The target is gamma-aminobutyric acid receptor-associated protein (GABARAP): MKFVYKEEHPIEKRCSEGKKIRKKYPDRVPVIVEKAPKARIGDLDKKKYLVPSDLTVGQFYFLLRKRIHLRAEDALFFFVNNVIPPTSATMGQLYQEHHEEDFFLYIAYSDGSVYGL

The starting binder is a nanobody of 121 residues: EVQLVESGGGLVQPGGSLRLSCAASGFTFKDGDAIGWVRRAPGKGEELVAYLIIFVNFTDYADSVKGRFTISADISKNTAYLQMNSLRVEDTAVYYCAKAGGLLSGEFDHWGQGTLVTVSS

Computed backbone of the complex, before any changes:
Amino acid sequence: MKFVYKEEHPIEKRCSEGKKIRKKYPDRVPVIVEKAPKARIGDLDKKKYLVPSDLTVGQFYFLLRKRIHLRAEDALFFFVNNVIPPTSATMGQLYQEHHEEDFFLYIAYSDGSVYGL
Amino acid sequence: EVQLVESGGGLVQPGGSLRLSCAASGFTFKDGDAIGWVRRAPGKGEELVAYLIIFVNFTDYADSVKGRFTISADISKNTAYLQMNSLRVEDTAVYYCAKAGGLLSGEFDHWGQGTLVTVSS
Repeated sequence: MKFVYKEEHPIEKRCSEGKKIRKKYPDRVPVIVEKAPKARIGDLDKKKYLVPSDLTVGQFYFLLRKRIHLRAEDALFFFVNNVIPPTSATMGQLYQEHHEEDFFLYIAYSDGSVYGL
Repeated sequence: EVQLVESGGGLVQPGGSLRLSCAASGFTFKDGDAIGWVRRAPGKGEELVAYLIIFVNFTDYADSVKGRFTISADISKNTAYLQMNSLRVEDTAVYYCAKAGGLLSGEFDHWGQGTLVTVSS
């Protein structure tokens, strides 16, 4: 998956920041959230989130739906490594399995169930 | 304008209790924003003591206060609370109420002026 955050921030800076965040906030996980390519959905005002490890993926869904201003009938899907994560997982579990070498977890969101379409 | 006003601090003996209040204006707790209590002791950095996102019914606590402190909110009064029980000398600090925009638990964008809690025999 392609993220604008990685294009705009050199890997050395991302690694330094990710290490600092994880050391300062061991019970939180740093997450980058971006709209998937070709998605027809509203934008978030921020890309970088520091999320409690015990927060579930389902709780994170509800918070993002509110921030994007989605209607009840509007679809929202998350993608981590091109896969939709289970809503019962915690953000800490998702981070442990899928964080990148820069210590960030990257999540794409879309109105469609297939990334990039 | 978002404003947060703390109250309820004071002097208390070890083992005692206090309840801190944080009256909010300029936002409501049901907006999905996080409210936290952060303390700062002399010679120490800031510690996030308690954290609440009422919209998804999420609370979290520092290990140092788990089982002794409880964060809560009264939506009708737009006020958050920190119930502090079994207080110890090491709980002595200035306690700040803080609001995080969005989901950022460690990056608060609005702070109260703080209320002093002194625990001493």

Residues are numbered sequentially along each chain, not by an antibody convention. The site on the target comprises a helix (Q59, F60, F62, L63, L64, K66, R67), strand residues (R28, Y49, L50, V51, P52) and loop residues (Y25, K46, D54, L55), a largely hydrophobic surface with several positive charges. Each round makes substitutions in the template, the best binder so far, and is judged against it. All structures and outcomes are computed predictions of the interface, not measurements.

## Round 1: V56I

V56, in the binder's CDR2, lies against target Q59 and L63 and makes a backbone hydrogen bond to Q59. V56I is predicted to bind more loosely than the template. The variant has no reliable placement on the target, perhaps because the extra methyl group lacks room.

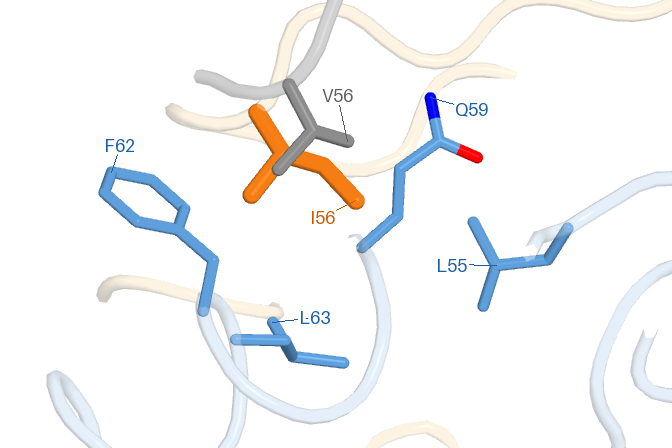
V56I beside target L55, Q59, F62 and L63, with the old side chain gray, the new one orange and the target's residues blue. Each close-up shows one of several predicted models, with close polar atoms joined by dashes; the text follows the consensus of the predictions, so the two can differ.

## Round 2: D31N/F58W

Binder D31 grazes target K66, while binder F58 rests on target P52, D54 and L55. The predicted effect of D31N/F58W is strongly unfavorable. No dependable binding mode emerges. Tryptophan may be too bulky, though the two substitutions cannot be separated.

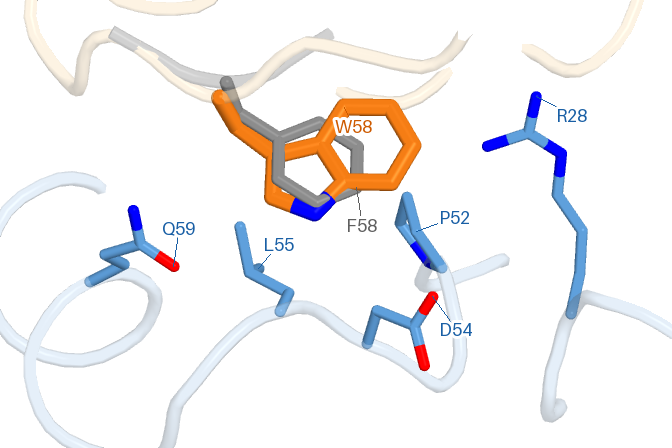
F58W with target R28, P52, D54, L55 and Q59.

## Round 3: L103I

L103, in the binder's CDR3, contacts target Y49 and L63. In the model, L103I is a setback, and it leaves the complex poorly defined. Isoleucine matches leucine in size, so its branch nearer the backbone may be what fits badly.

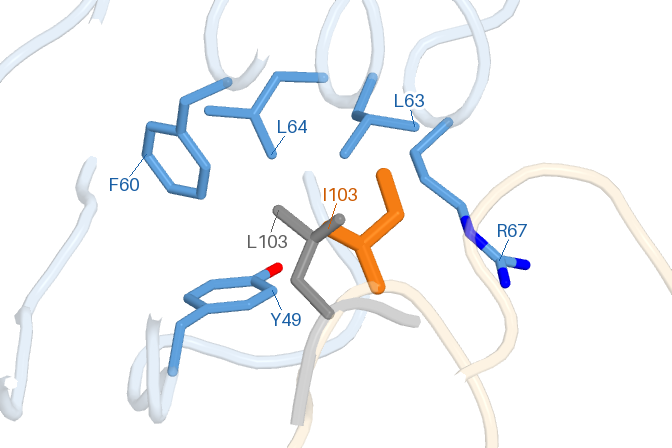
L103I among target Y49, F60, L63, L64 and R67.

## Round 4: G106Q

Binder G106, also in CDR3, only brushes target Y25 and L50. G106Q yields a binder expected to grip more firmly, and it becomes the template. The glutamine lies against target Y25, R28 and L50, and binder L103 gains a backbone hydrogen bond to target K46. The added contact plausibly helps in this setting.

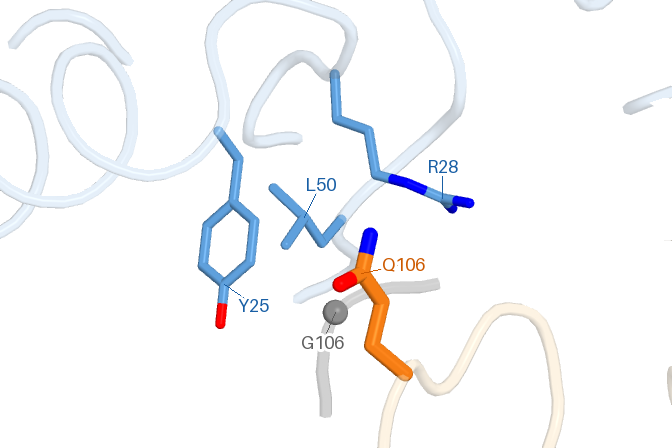
G106Q with target Y25, R28 and L50.

## Round 5: F55V/L103H

In the new template, binder F55 leans on target K66, and binder L103 touches target Y49, L63 and R67 besides bonding to K46. F55V/L103H is predicted to bind more loosely. Its position on the target is uncertain. Polar histidine may suit leucine's hydrophobic surroundings poorly, but the valine could also contribute.

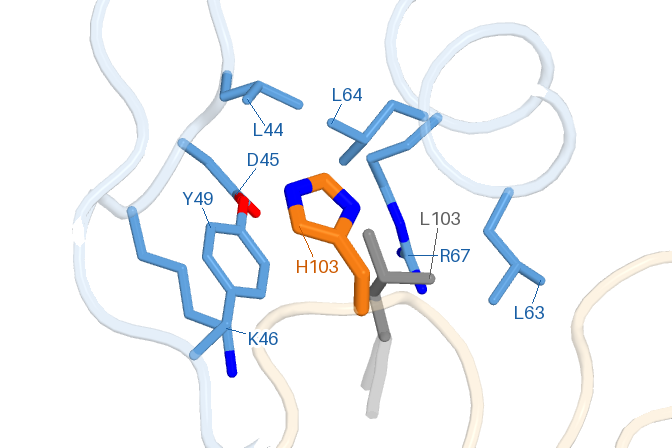
L103H laid onto the earlier design's pose, near target K46, Y49, L63 and R67.

## Round 6: I53F/Q106L

Binder I53, in CDR2, contacts target L63, and binder Q106 meets target Y25, R28 and L50. The computed effect of I53F/Q106L is unfavorable. The phenylalanine loses L63 and only grazes target P52, while the leucine keeps Y25 and R28 but loses L50. Binder L104 also trades target L63 for Y49. Lost packing at either substituted position could explain the result.

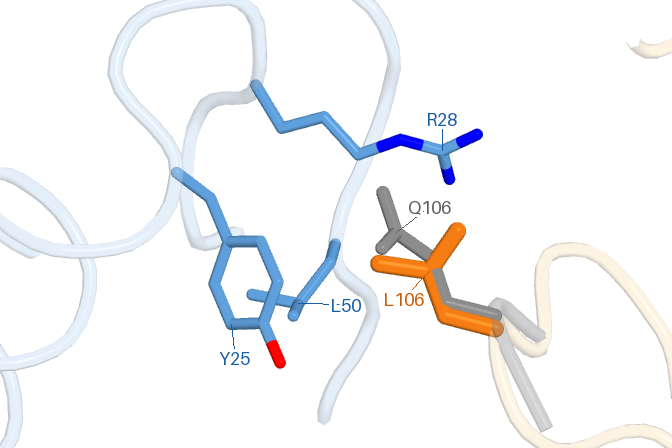
Q106L with target Y25, R28 and L50.

## Round 7: V56S/F58T

Binder V56 now sits against target Q59, F62 and L63, and binder F58 covers target P52, D54 and L55. V56S/F58T is a large predicted setback, with no trustworthy bound arrangement. Two smaller, polar side chains probably remove too much hydrophobic surface from CDR2.

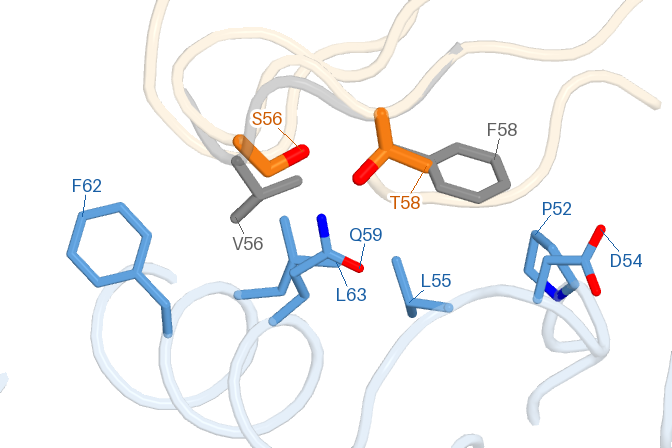
V56S/F58T laid onto the earlier design's pose, with target P52, D54, L55, Q59, F62 and L63.

## Round 8: L103F

Binder L103 lies among target Y49, L63 and R67 and bonds to K46. L103F yields a binder modelled to grip about as firmly, so the template keeps leucine. The ring adds target L64, but the K46 bond disappears, as does the salt bridge from binder D33 to target R67. Binder L104 exchanges target V51 and L63 for Y49. Gains and losses appear to cancel.

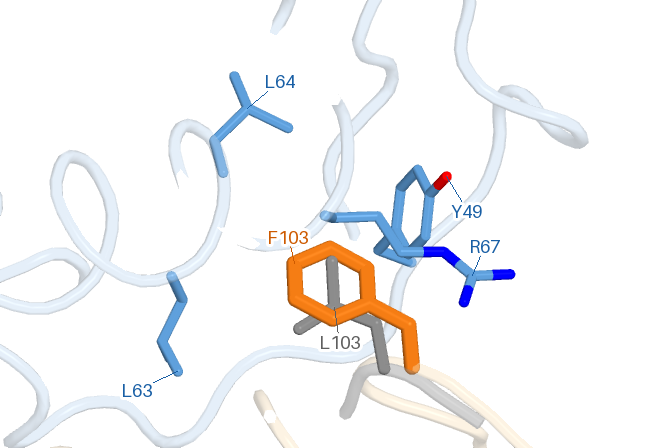
L103F among target Y49, L63, L64 and R67.

## Round 9: F55E

The ring of binder F55, in CDR2, rests against target K66. F55E is predicted to bind more tightly and is carried forward. The glutamate forms salt bridges with target K66 and R67 and lies against F62, L63 and K66. Binder L104 gains target Y49, although binder D33 loses its bridge to R67. A negative charge likely complements this basic end of the helix better than a ring does.

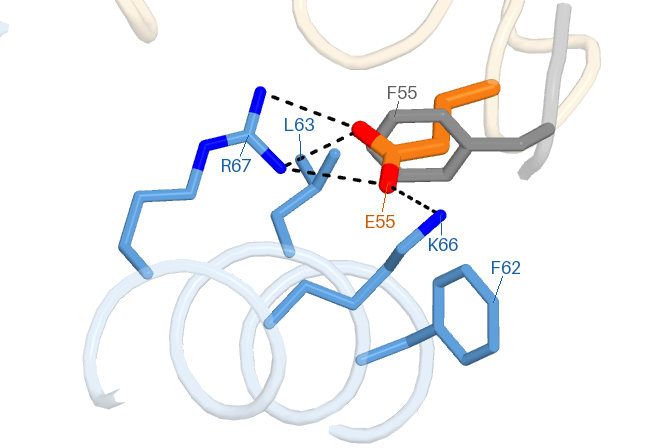
F55E with target F62, L63, K66 and R67.

## Round 10: F58L/Q106L

Binder F58 spans target P52, D54 and L55, and binder Q106 reaches target Y25, R28 and L50. The computed effect of F58L/Q106L is strongly unfavorable. The leucines lose D54 and L50 respectively, and binder E55 loses target L63 and its bridge to R67. This suggests that CDR2 seats differently, though neither substitution can be blamed alone.

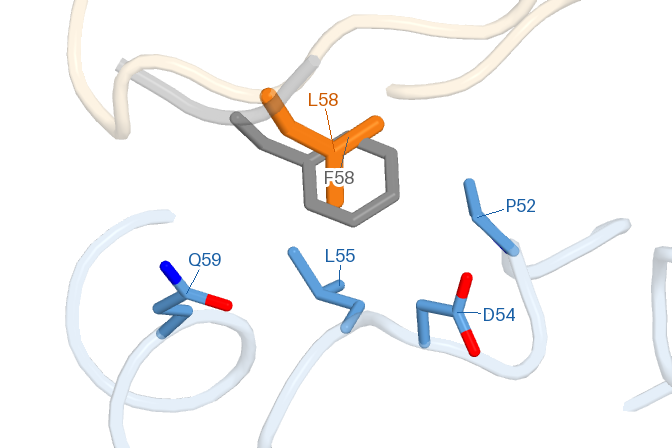
F58L with target P52, D54, L55 and Q59.

## Round 11: K30S

Binder K30, in CDR1, has no lasting contact with the target. K30S is a neutral change in the model and is not kept. Serine makes no persistent contact either, which probably explains the indifference.

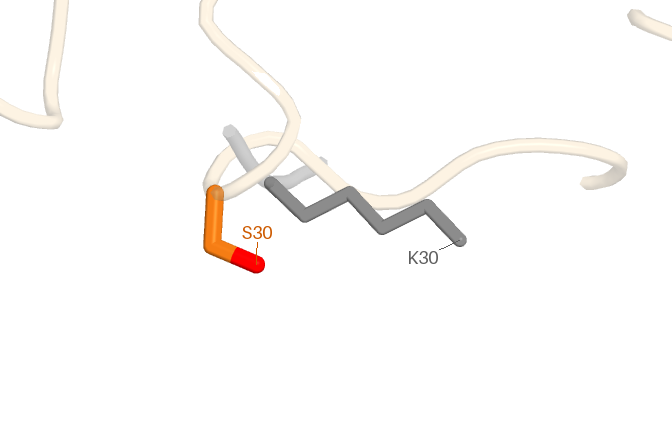
K30S, with no target residue close enough to draw.

## Round 12: G101K

Binder G101, in CDR3, does not consistently touch the target. G101K yields a binder expected to grip about as firmly, and the template is unchanged. The lysine finds no regular partner, so it presumably stays clear of the interface.

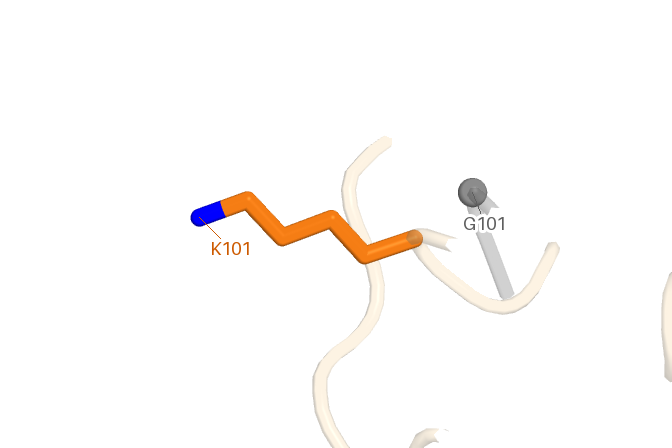
G101K, with no target residue near enough to show.

## Round 13: V56G

Binder V56 contacts target Q59, F62 and L63, with its backbone bonded to Q59. V56G is predicted to bind far more loosely. The model cannot place it with confidence. Glycine removes the side-chain packing and may also make the loop too flexible.

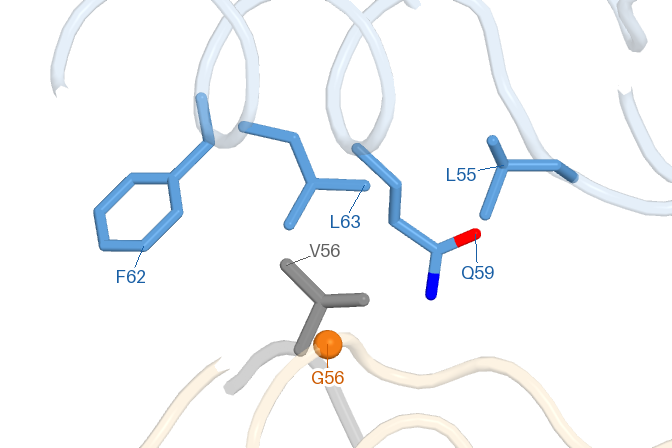
V56G laid onto the earlier design's pose, beside target L55, Q59, F62 and L63.

## Round 14: G32A/Q106G

Binder G32, in CDR1, skims target R67, while binder Q106 lies on target Y25, R28 and L50. The predicted effect of G32A/Q106G is strongly favorable, and the pair enters the template. The alanine has no stable target contact, and the restored glycine only brushes Y25 and L50, so these local contacts do not explain the gain. Binder D33 does recover its salt bridge to target R67, which now pairs with binder E55 as well. Alanine might steady CDR1, but neither substitution is tested alone in this template.

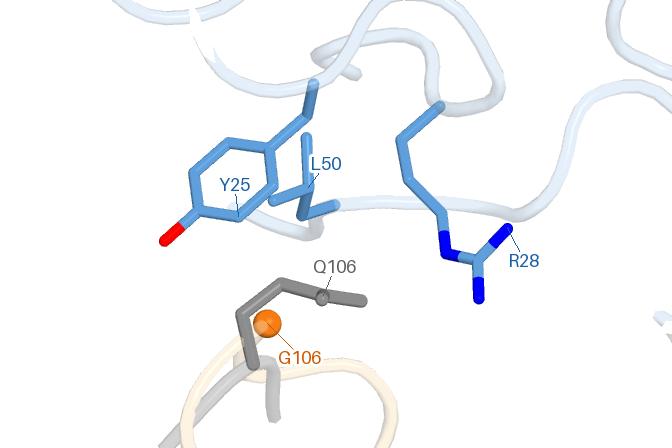
Q106G with target Y25, R28 and L50.

## Round 15: V56A

Binder V56 still meets target Q59, F62 and L63. V56A is a large computed setback. Alanine retains the backbone hydrogen bond to Q59 and the contact with L63, but no longer packs against Q59 or F62. The hydrogen bond alone seems insufficient without valine's two methyl groups.

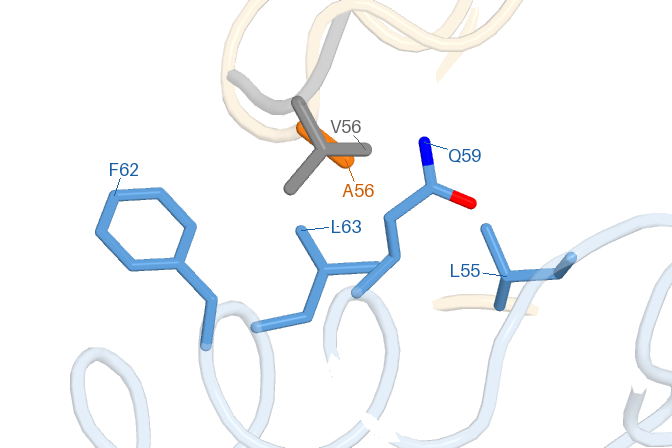
V56A with target L55, Q59, F62 and L63.

## Round 16: E55Y/V56Q

Binder E55 touches target L63 and bridges to K66 and R67, and binder V56 rests on target Q59, F62 and L63. E55Y/V56Q yields a binder predicted to grip far less firmly. No well-defined complex results. Tyrosine cannot make the salt bridges, and glutamine is longer and more polar than valine, so both may contribute.

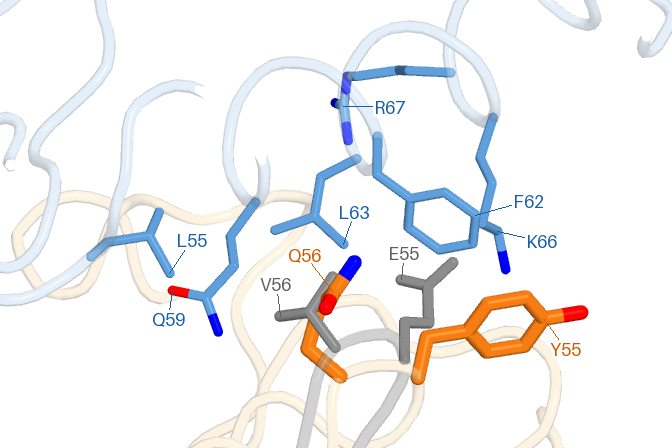
E55Y/V56Q with target L55, Q59, F62, L63, K66 and R67.

## The resulting design

The best design is the template from round 14: EVQLVESGGGLVQPGGSLRLSCAASGFTFKDADAIGWVRRAPGKGEELVAYLIIEVNFTDYADSVKGRFTISADISKNTAYLQMNSLRVEDTAVYYCAKAGGLLSGEFDHWGQGTLVTVSS

It differs from the start by G32A/F55E, position 106 having returned to glycine. Its interface is confidently modelled, and its predicted binding is far better than that of the starting nanobody.

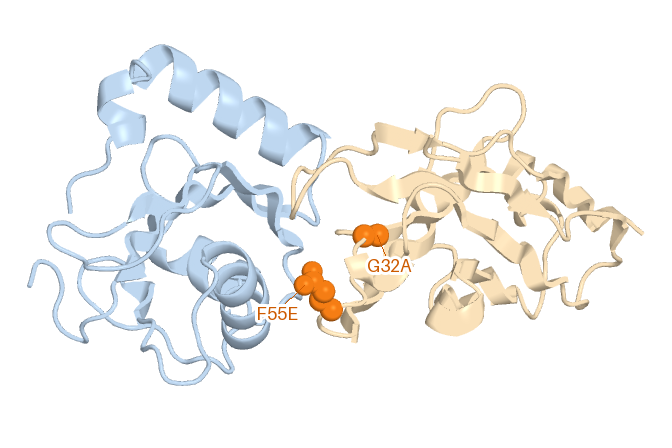
The whole final complex, with the target pale blue, the binder pale orange and the side chains changed by G32A/F55E as orange spheres.

## What the target wants

The predictions favor a closely fitted hydrophobic center flanked by acidic side chains. Binder E55 pairs with target K66 and R67, binder D33 with target R67, and binder D60 with target R28, although only position 55 is tested directly.

In the center, binder position 56 favors valine against target Q59, F62 and L63, since isoleucine, alanine and glycine each fare worse. Binder 103 accepts leucine or phenylalanine against target Y49 and L63, but disfavors isoleucine. Binder F58, over target P52, D54 and L55, and binder I53, on target L63, appear worth keeping, though their replacements all come paired with other substitutions. Binder L104, never varied, contacts target Y49, V51 and F60 and shares a backbone hydrogen bond with L50.

At the binder's periphery, the predictions favor A32 together with G106 and are indifferent to K30S and G101K. They argue against shrinking the central hydrophobic side chains or making them polar, and against assuming that a bulkier residue will fit better.